Client: The target is a blue (type 1) copper domain-containing protein from Dokdonella.

Target sequence: MKTRIALLAASLLAPACVWAANHNVTVGGSAGNVFTPSSLDVQVGDTVTFSNAGGFHNVASTNQDPGAGFTFRCAVDCTSDNAGSNASWTAVITIPASAGHADIPYLCEVHGQQMSGVLRVTNPVSLQSFSID

Starting minibinder: SEELDRMIEIFEKYQDEFEEVVTNEKEKQIFEDLIDMMLYYKREAPKGMSEKEIELLSKEFSEQLTKMIKIYLEKKA

Co-folded model of the target and the binder:
């Protein structure tokens, strides 16, 4: 009677899961009243880290459709009361599923459209929802 | 707020004197932050700023105005 426990040596290198990416945006600093970079391609689940490098700034989304998108207003934190701060603040947003398929424009409310950027949000294509008639 | 309005009046009254003593990037940033905060308040307060927004702005303005006054006094002949 052969008692062989076949332990399948599962590969220690399982297929890599796609991790959420983090994107860094520098707010102000020596570049002036700008976001660096001012345009980002992001996916649902990614994070965006805004770091104030100098000047009196906030970061506020300007999209008009809160039901289809995602809004934020950040400086020291991401509350609706953030008019701005000249501290070396760092604020992190996470791209929610509700933001998918949207470009999310944002700006510094202190400096207006001259200091603006955009998040271009995408979703992965789901094969369960894909069909050809 | 009365406190923020009073501080802005002080800054405006001596704005030229403050600007004249700015000689480096750190001091320039302090002066420009005061300008930016003042203009933001004047623009947004009539539209309705929350009490918490005004309180946070008052704190930031006070800190920067104090720095600017110290710079002026240290450089004044």
């Amino acid at each position: 009677m052969k008692t062989r426990i076949a332990l399948l040596a599962a590969s220690l290198l399982a297929p890599a899961c796609v991790w959420a990416a983090n994107h860094n945006v520098t707010v102000g600093g020596s570049a002036g009243n700008v976001f660096t970079p001012s345009s980002l391609d992001v996916q649902v689940g990614d994070t965006v880290t805004f770091s104030n490098a100098g000047g009196f700034h906030n970061v506020a989304s300007t999209n008009q459709d809160p039901g289809a998108g995602f809004t934020f207003r950040c400086a020291v934190d991401c509350t609706s009361d953030n008019a701005g701060s000249n501290a070396s603040w760092t604020a992190v947003i996470t791209i929610p599923a509700s933001a998918g398929h949207a470009d999310i424009p944002y700006l510094c409310e202190v400096h207006g459209q001259q200091m603006s950027g955009v998040l271009r949000v995408t979703n992965p294509v789901s094969l369960q929802s894909f069909s050809i008639d | 707020s009365e406190e923020l309005d009073r501080m802005i009046e002080i800054f405006e009254k001596y704005q030229d004197e403050f600007e004249e003593v700015v000689t480096n990037e750190k001091e320039k940033q302090i002066f420009e932050d005061l300008i930016d905060m003042m203009l933001y308040y004047k623009r947004e307060a009539p539209k309705g700023m929350s009490e918490k927004e005004i309180e946070l702005l008052s704190k930031e303005f006070s800190e920067q105005l104090t720095k600017m006054i110290k710079i002026y006094l240290e450089k004044k002949a």

Consultant: Every structure and change in binding described here is a computed prediction, not a measurement.

Client: Do the edits Arg43→Lys and Glu53→Asp make this binder stickier to the target?

Consultant: No, it is predicted to be far less sticky. The binder's Arg43 hydrogen-bonds to the backbone of target Glu109, while Glu53 forms a salt bridge with target Arg73 and rests against Asp81. The variant has no reliable placement. Both edits keep the charge but shorten the side chain, so reach may matter.

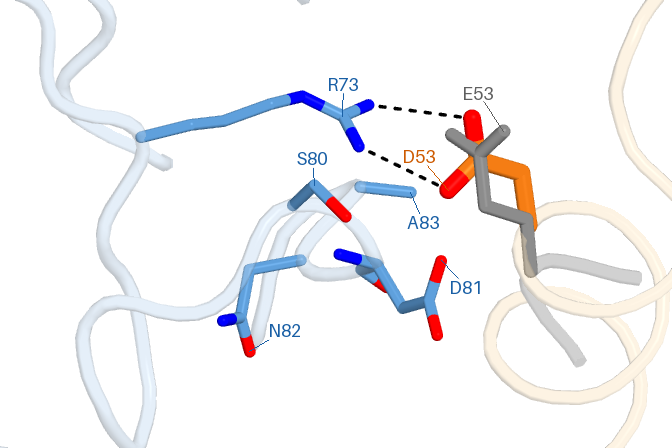
Glu53→Asp near target Arg73 and Asp81, with the old side chain gray, the new one orange and target residues blue. Here and below, any dashes link polar atoms that lie close in one sampled model; the text counts only contacts that most of the models share.

Client: True or false: Gln29→Ile with Met37→Ile would outperform the working design, still the starting sequence.

Consultant: False, it is expected to underperform. Originally, Gln29 lies against target Gly55 and Met37 against target Phe56. The new contacts are uncertain. Branched isoleucine may fit less easily than these flexible side chains, though either edit could be responsible.

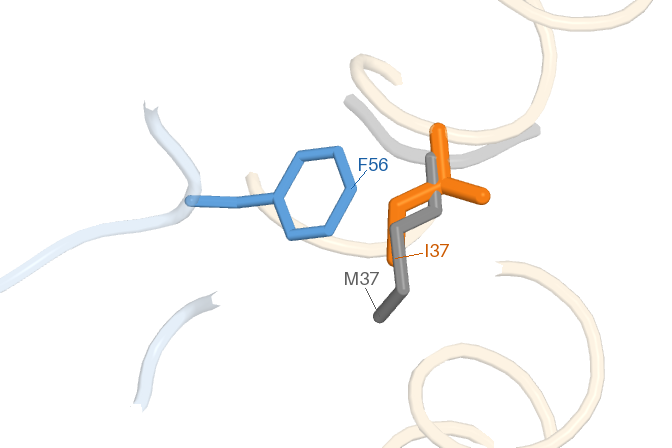
Met37→Ile beside target Phe56.

Client: Do Leu56→Arg and Glu60→Ala reduce the binder's affinity?

Consultant: No, predicted affinity stays about the same, and neither edit is kept. Leu56 only grazes target Asp81, whereas arginine hydrogen-bonds to target Asn82. Alanine gives up Glu60's hydrogen bond and packing with target Ser85, so a gain and a loss may cancel.

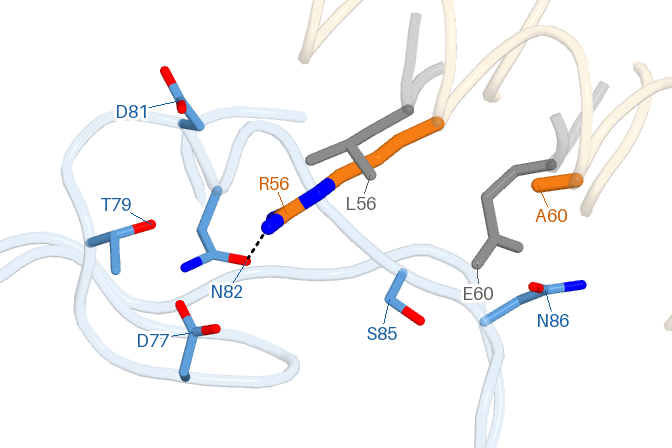
Leu56→Arg and Glu60→Ala with target Asp81, Asn82, Ser85 and Asn86.

Client: Does binding get worse or better with Gln29→Phe and Tyr40→Arg?

Consultant: Much worse, the prediction says. Tyr40 packs against the target's Ala83, Glu109 and Val110 and hydrogen-bonds to its Arg73. No convincing complex emerges for the variant. Replacing that ring with a positive charge near Arg73 could hurt, as could a bulky phenylalanine beside target Gly55.

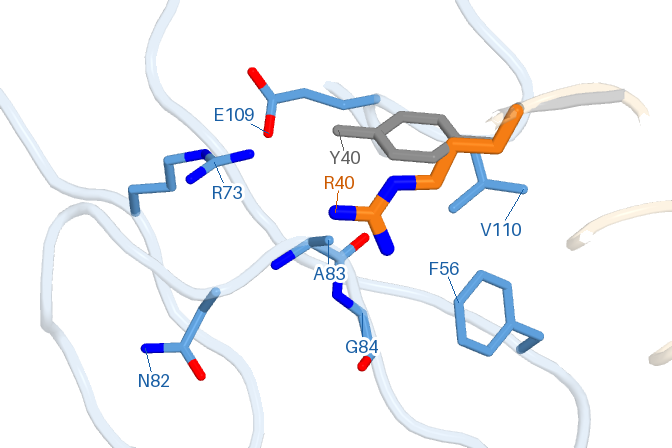
Tyr40→Arg overlaid on the earlier pose, near target Arg73, Ala83, Glu109 and Val110.

Client: Do Asp36→Leu and Arg43→Ala make the binder stickier?

Consultant: No, far less sticky, as modelled. Asp36 hydrogen-bonds to target His111, and Arg43 to the backbone of target Glu109. How the variant would sit is unclear, but neither new side chain can form such bonds, which may explain the loss.

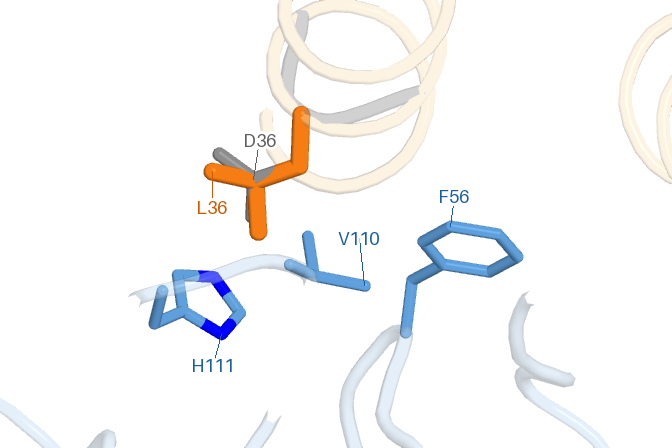
Asp36→Leu overlaid on the earlier pose, near target Phe56, Val110 and His111.

Client: True or false: Lys52→Ile with Glu60→Ala would outperform the working design.

Consultant: False, weaker binding is predicted. Lys52 lies against target Asp81 and Glu60 bonds to target Ser85, while the variant cannot be placed with confidence. Losing a positive charge near an aspartate, along with that hydrogen bond, is a plausible cost.

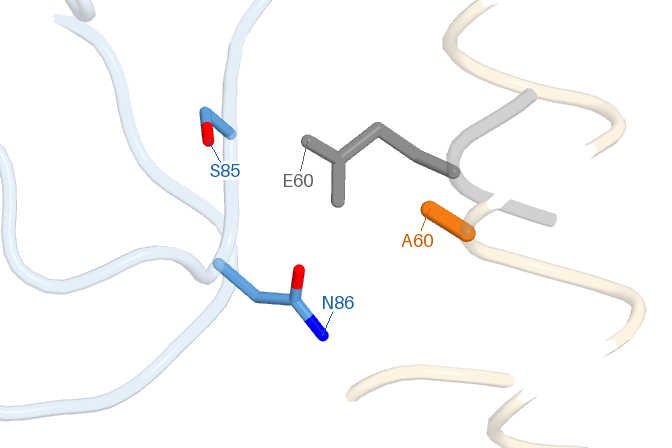
Glu60→Ala beside target Ser85 and Asn86.

Client: Does Asp33→Phe alone reduce affinity?

Consultant: Yes, computed affinity falls sharply. Asp33 hydrogen-bonds to the target's Asn86 and the backbone of its Phe56. Phenylalanine yields no dependable pose. Its ring cannot make those bonds and is probably too large for a spot so close to the target's backbone.

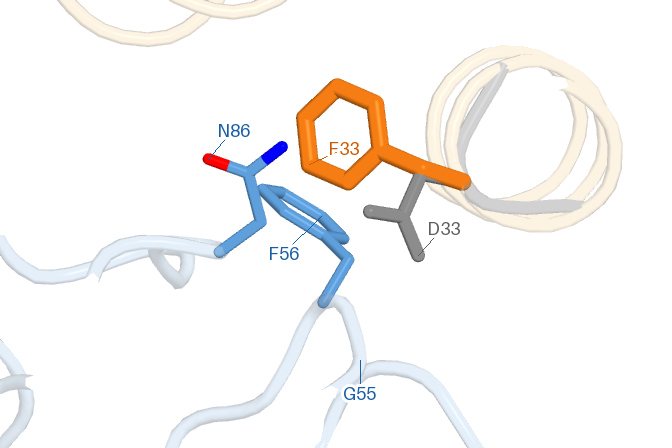
Asp33→Phe overlaid on the earlier pose, near target Gly55, Phe56 and Asn86.

Client: Is binding worse or better with Leu56→Arg and Leu57→Ile?

Consultant: Far better, by prediction, and this becomes the working design. Where leucine hardly reached the target, Arg56 forms a salt bridge with target Asp81, packs against Val76, and hydrogen-bonds to Ser85 and the Gly84 backbone. Ile57 keeps Leu57's contact with target Phe56. The same arginine sat differently and only tied when paired with Glu60→Ala, so its benefit seems to depend on its neighbours.

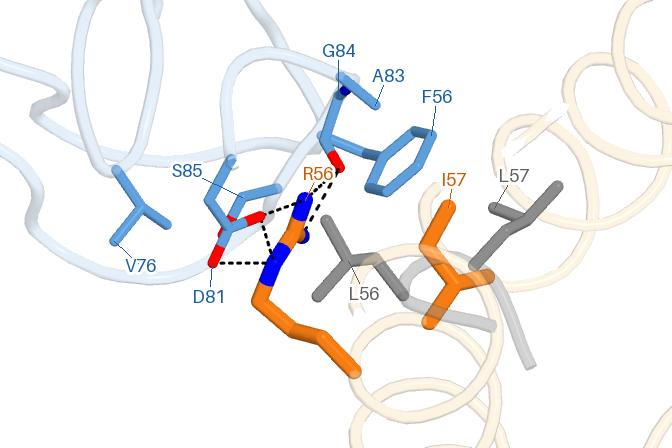
Leu56→Arg and Leu57→Ile with target Phe56, Val76, Asp81, Gly84 and Ser85.

Client: Do Glu53→Gln and Arg56→Leu make that design stickier?

Consultant: No, it is expected to be much less sticky. Gln53 touches the target's Asp81 and Ala83 but lacks the salt bridge to its Arg73. Leu56 makes no lasting contact, and Glu60 loses its hold on target Asn86. Removing the arginine is the likelier cause, though this trial does not isolate it.

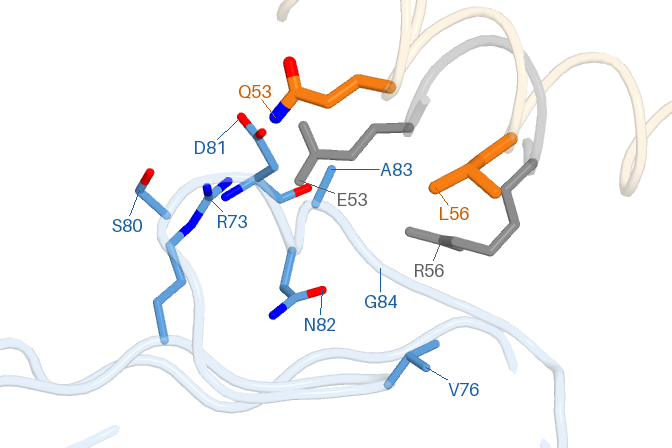
Glu53→Gln and Arg56→Leu with target Arg73, Val76, Asp81 and Ala83.

Client: True or false: Glu53→Ser would outperform the working design.

Consultant: True, it is predicted to bind better, and the edit is kept. Glu53 bridges to target Arg73 but also sits near the negative Asp81, while serine merely brushes target Ala83. Relieving that repulsion apparently outweighs the lost bridge. Glutamine also removed the charge, but losing Arg56 may have masked any benefit.

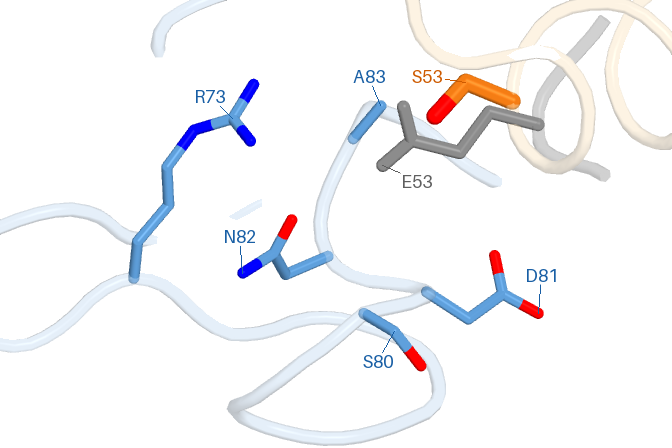
Glu53→Ser near target Arg73, Asp81 and Ala83.

Client: Does Ile57→Tyr reduce affinity?

Consultant: Yes, modelled affinity drops. Both side chains pack against target Phe56, and the binder even gains hydrogen bonds from Ser50 and Ser53 to the target's Ser80 backbone and Asp81, respectively. The contacts do not explain this result.

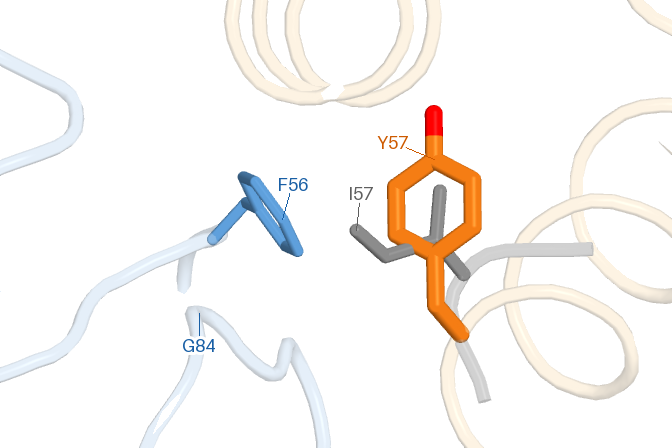
Ile57→Tyr beside target Phe56 and Gly84.

Client: Does binding get worse or better when Arg56→Met accompanies Ile57→Tyr?

Consultant: Far worse is the prediction. Arg56 pairs with target Asp81 and Ile57 meets target Phe56, but the variant finds no trustworthy arrangement. Methionine is long yet uncharged, so the missing salt bridge probably adds to the tyrosine's cost.

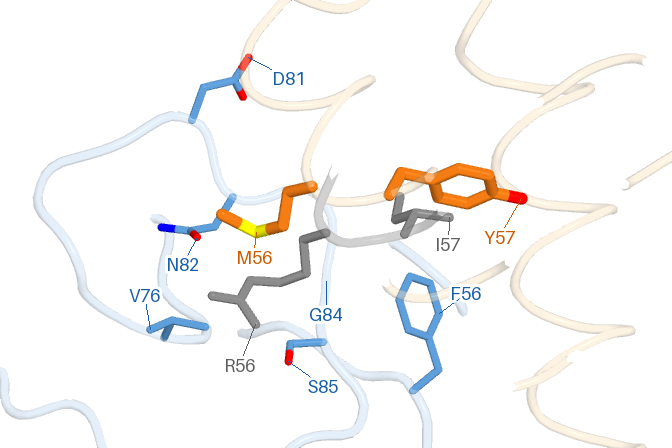
Arg56→Met and Ile57→Tyr with target Phe56, Val76 and Asp81.

Client: Do Gln15→Met and Ser53→Asp make the binder stickier?

Consultant: No, less sticky, as computed. Binder position 15 has no stable contact with the target either way. Asp53 packs against target Ala83 more than serine does, but returns a negative charge beside target Asp81, which fits the repulsion inferred earlier.

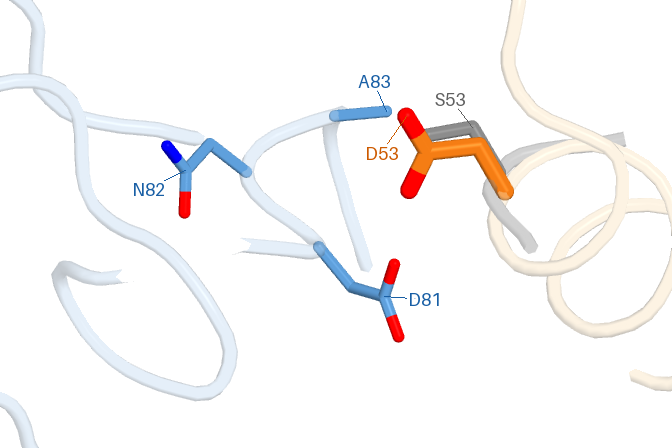
Ser53→Asp near target Asp81, Asn82 and Ala83.

Client: True or false: Tyr40→Phe with Ser50→Thr would outperform the working design.

Consultant: True, predicted binding improves, and both edits carry forward. Phe40 loses the hydrogen bond to target Arg73 but keeps the ring's packing against the target's Phe56, Ala83, Glu109 and Val110. In the binder's loop, Thr50 skims target Ser80 just as serine did. The tyrosine hydroxyl looks dispensable, but the contacts do not reveal which edit helps.

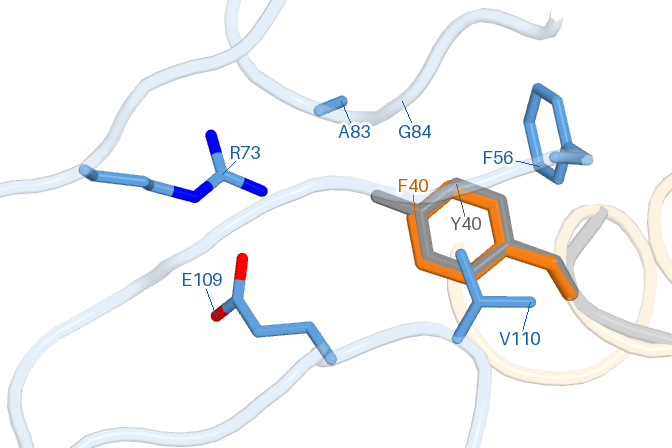
Tyr40→Phe among target Phe56, Arg73, Ala83, Glu109 and Val110.

Client: Do Asp33→Lys and Lys52→Asn reduce affinity?

Consultant: Yes, a large drop is expected. Asp33 hydrogen-bonds to target Asn86, and Lys52 lies along target Ser80 and Asp81. The variant's contacts cannot be trusted. A long, positive lysine probably cannot stand in for the short aspartate, and asparagine removes a charge that suits Asp81.

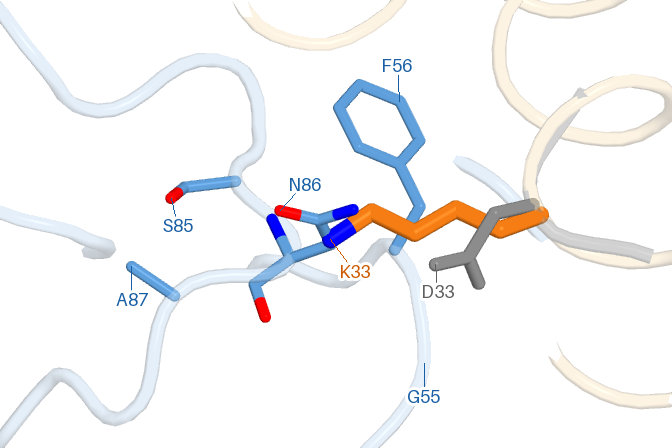
Asp33→Lys overlaid on the earlier pose, near target Gly55, Phe56 and Asn86.

Client: With Phe40 and Thr50 now in place, does Ile57→Tyr make binding worse or better?

Consultant: Much worse, according to the prediction. Tyrosine again keeps isoleucine's contact with target Phe56, and Thr50 gains a hydrogen bond to the backbone of target Ser80. Those contacts offer no explanation, though two losses suggest that the larger, more polar side chain fits poorly here.

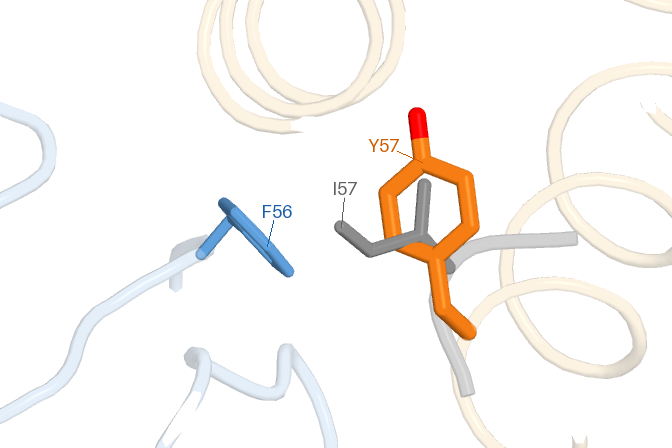
Ile57→Tyr beside target Phe56.

Client: Do Asp33→Thr and Phe40→Ser make the binder stickier?

Consultant: No, it is modelled as far less sticky. Thr33 touches target Asn86 without aspartate's hydrogen bond. Ser40 still meets target Phe56 but loses Ala83, Glu109 and Val110, and the binder's Arg43 lets go of Glu109 too. A new salt bridge from binder Glu44 to target Arg73 apparently cannot compensate.

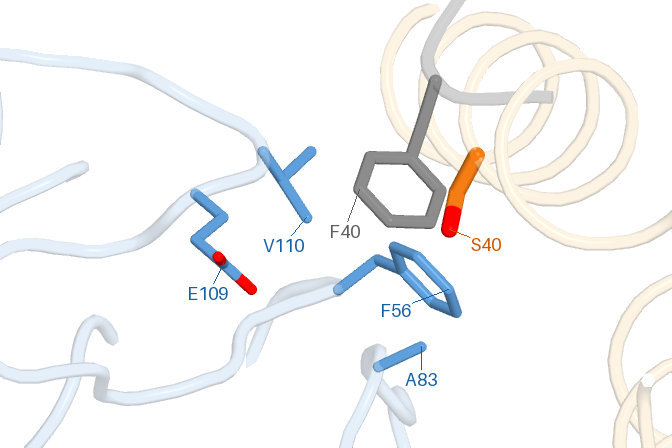
Phe40→Ser among target Phe56, Ala83, Glu109 and Val110.

Client: True or false: Gln29→Ser with Arg56→Ala would outperform the working design.

Consultant: False, it is predicted to fall far short. Ser29 loses only a faint touch on target Gly54 and Gly55, but Ala56 gives up the salt bridge to target Asp81. The binder shifts, bringing Ala56 to target Phe56 and Asn86, while Asp33 replaces Asp36 in bonding to target His111. This suggests that Arg56 helps hold the binder in position.

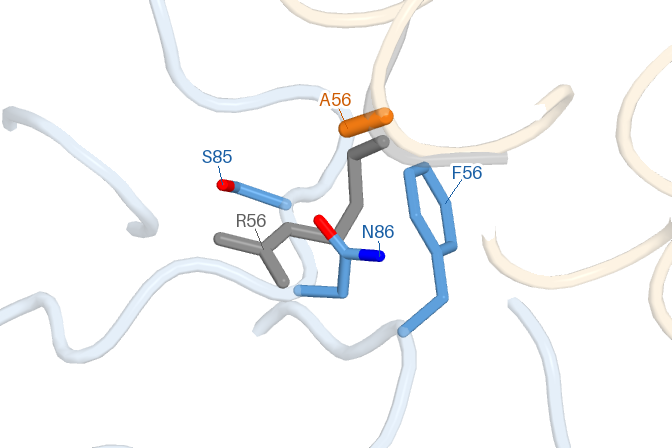
Arg56→Ala near target Phe56, Ser85 and Asn86, with the old binder overlaid on the new pose.

Client: Which design comes out best overall?

Consultant: The one carrying Tyr40→Phe, Ser50→Thr, Glu53→Ser, Leu56→Arg and Leu57→Ile. It is predicted to bind far better than the start, with a confidently modelled interface.

Final sequence: SEELDRMIEIFEKYQDEFEEVVTNEKEKQIFEDLIDMMLFYKREAPKGMTEKSIERISKEFSEQLTKMIKIYLEKKA

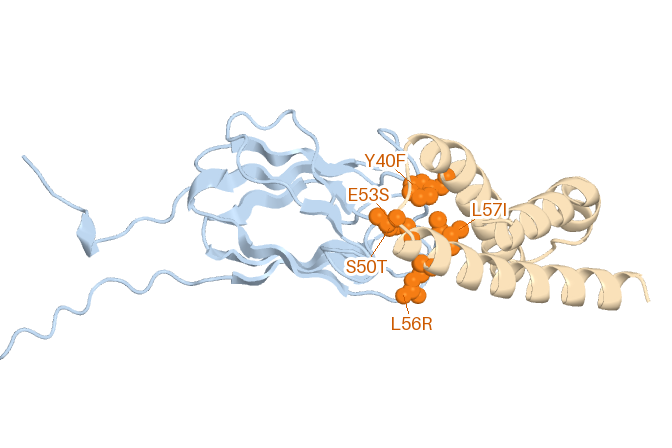
The final complex, with the target pale blue, the binder pale orange and side chains that differ from the start as orange spheres.

Client: What does this target want from a binder?

Consultant: The predictions favor a hydrophobic centre with polar contacts around it, presented to the target's loops by the binder's second and third helices. Binder Met37, Phe40 and Ile57 gather around target Phe56, with an aromatic ring preferred at 40 and an aliphatic side chain at 57. Near target Asp81, they favor arginine at binder position 56, lysine at 52 and a small neutral residue at 53. They also favor keeping the hydrogen bonds from binder Asp33, Asp36, Arg43 and Glu60 to the target's Asn86, His111, Glu109 backbone and Ser85, respectively.

Single edits argue against phenylalanine at 33, tyrosine at 57 and a negative charge at 53, even one that forms a salt bridge. The other preferences rest on paired edits and are less certain, but every variant that removes Arg56 or the ring at 40 is predicted to bind far worse.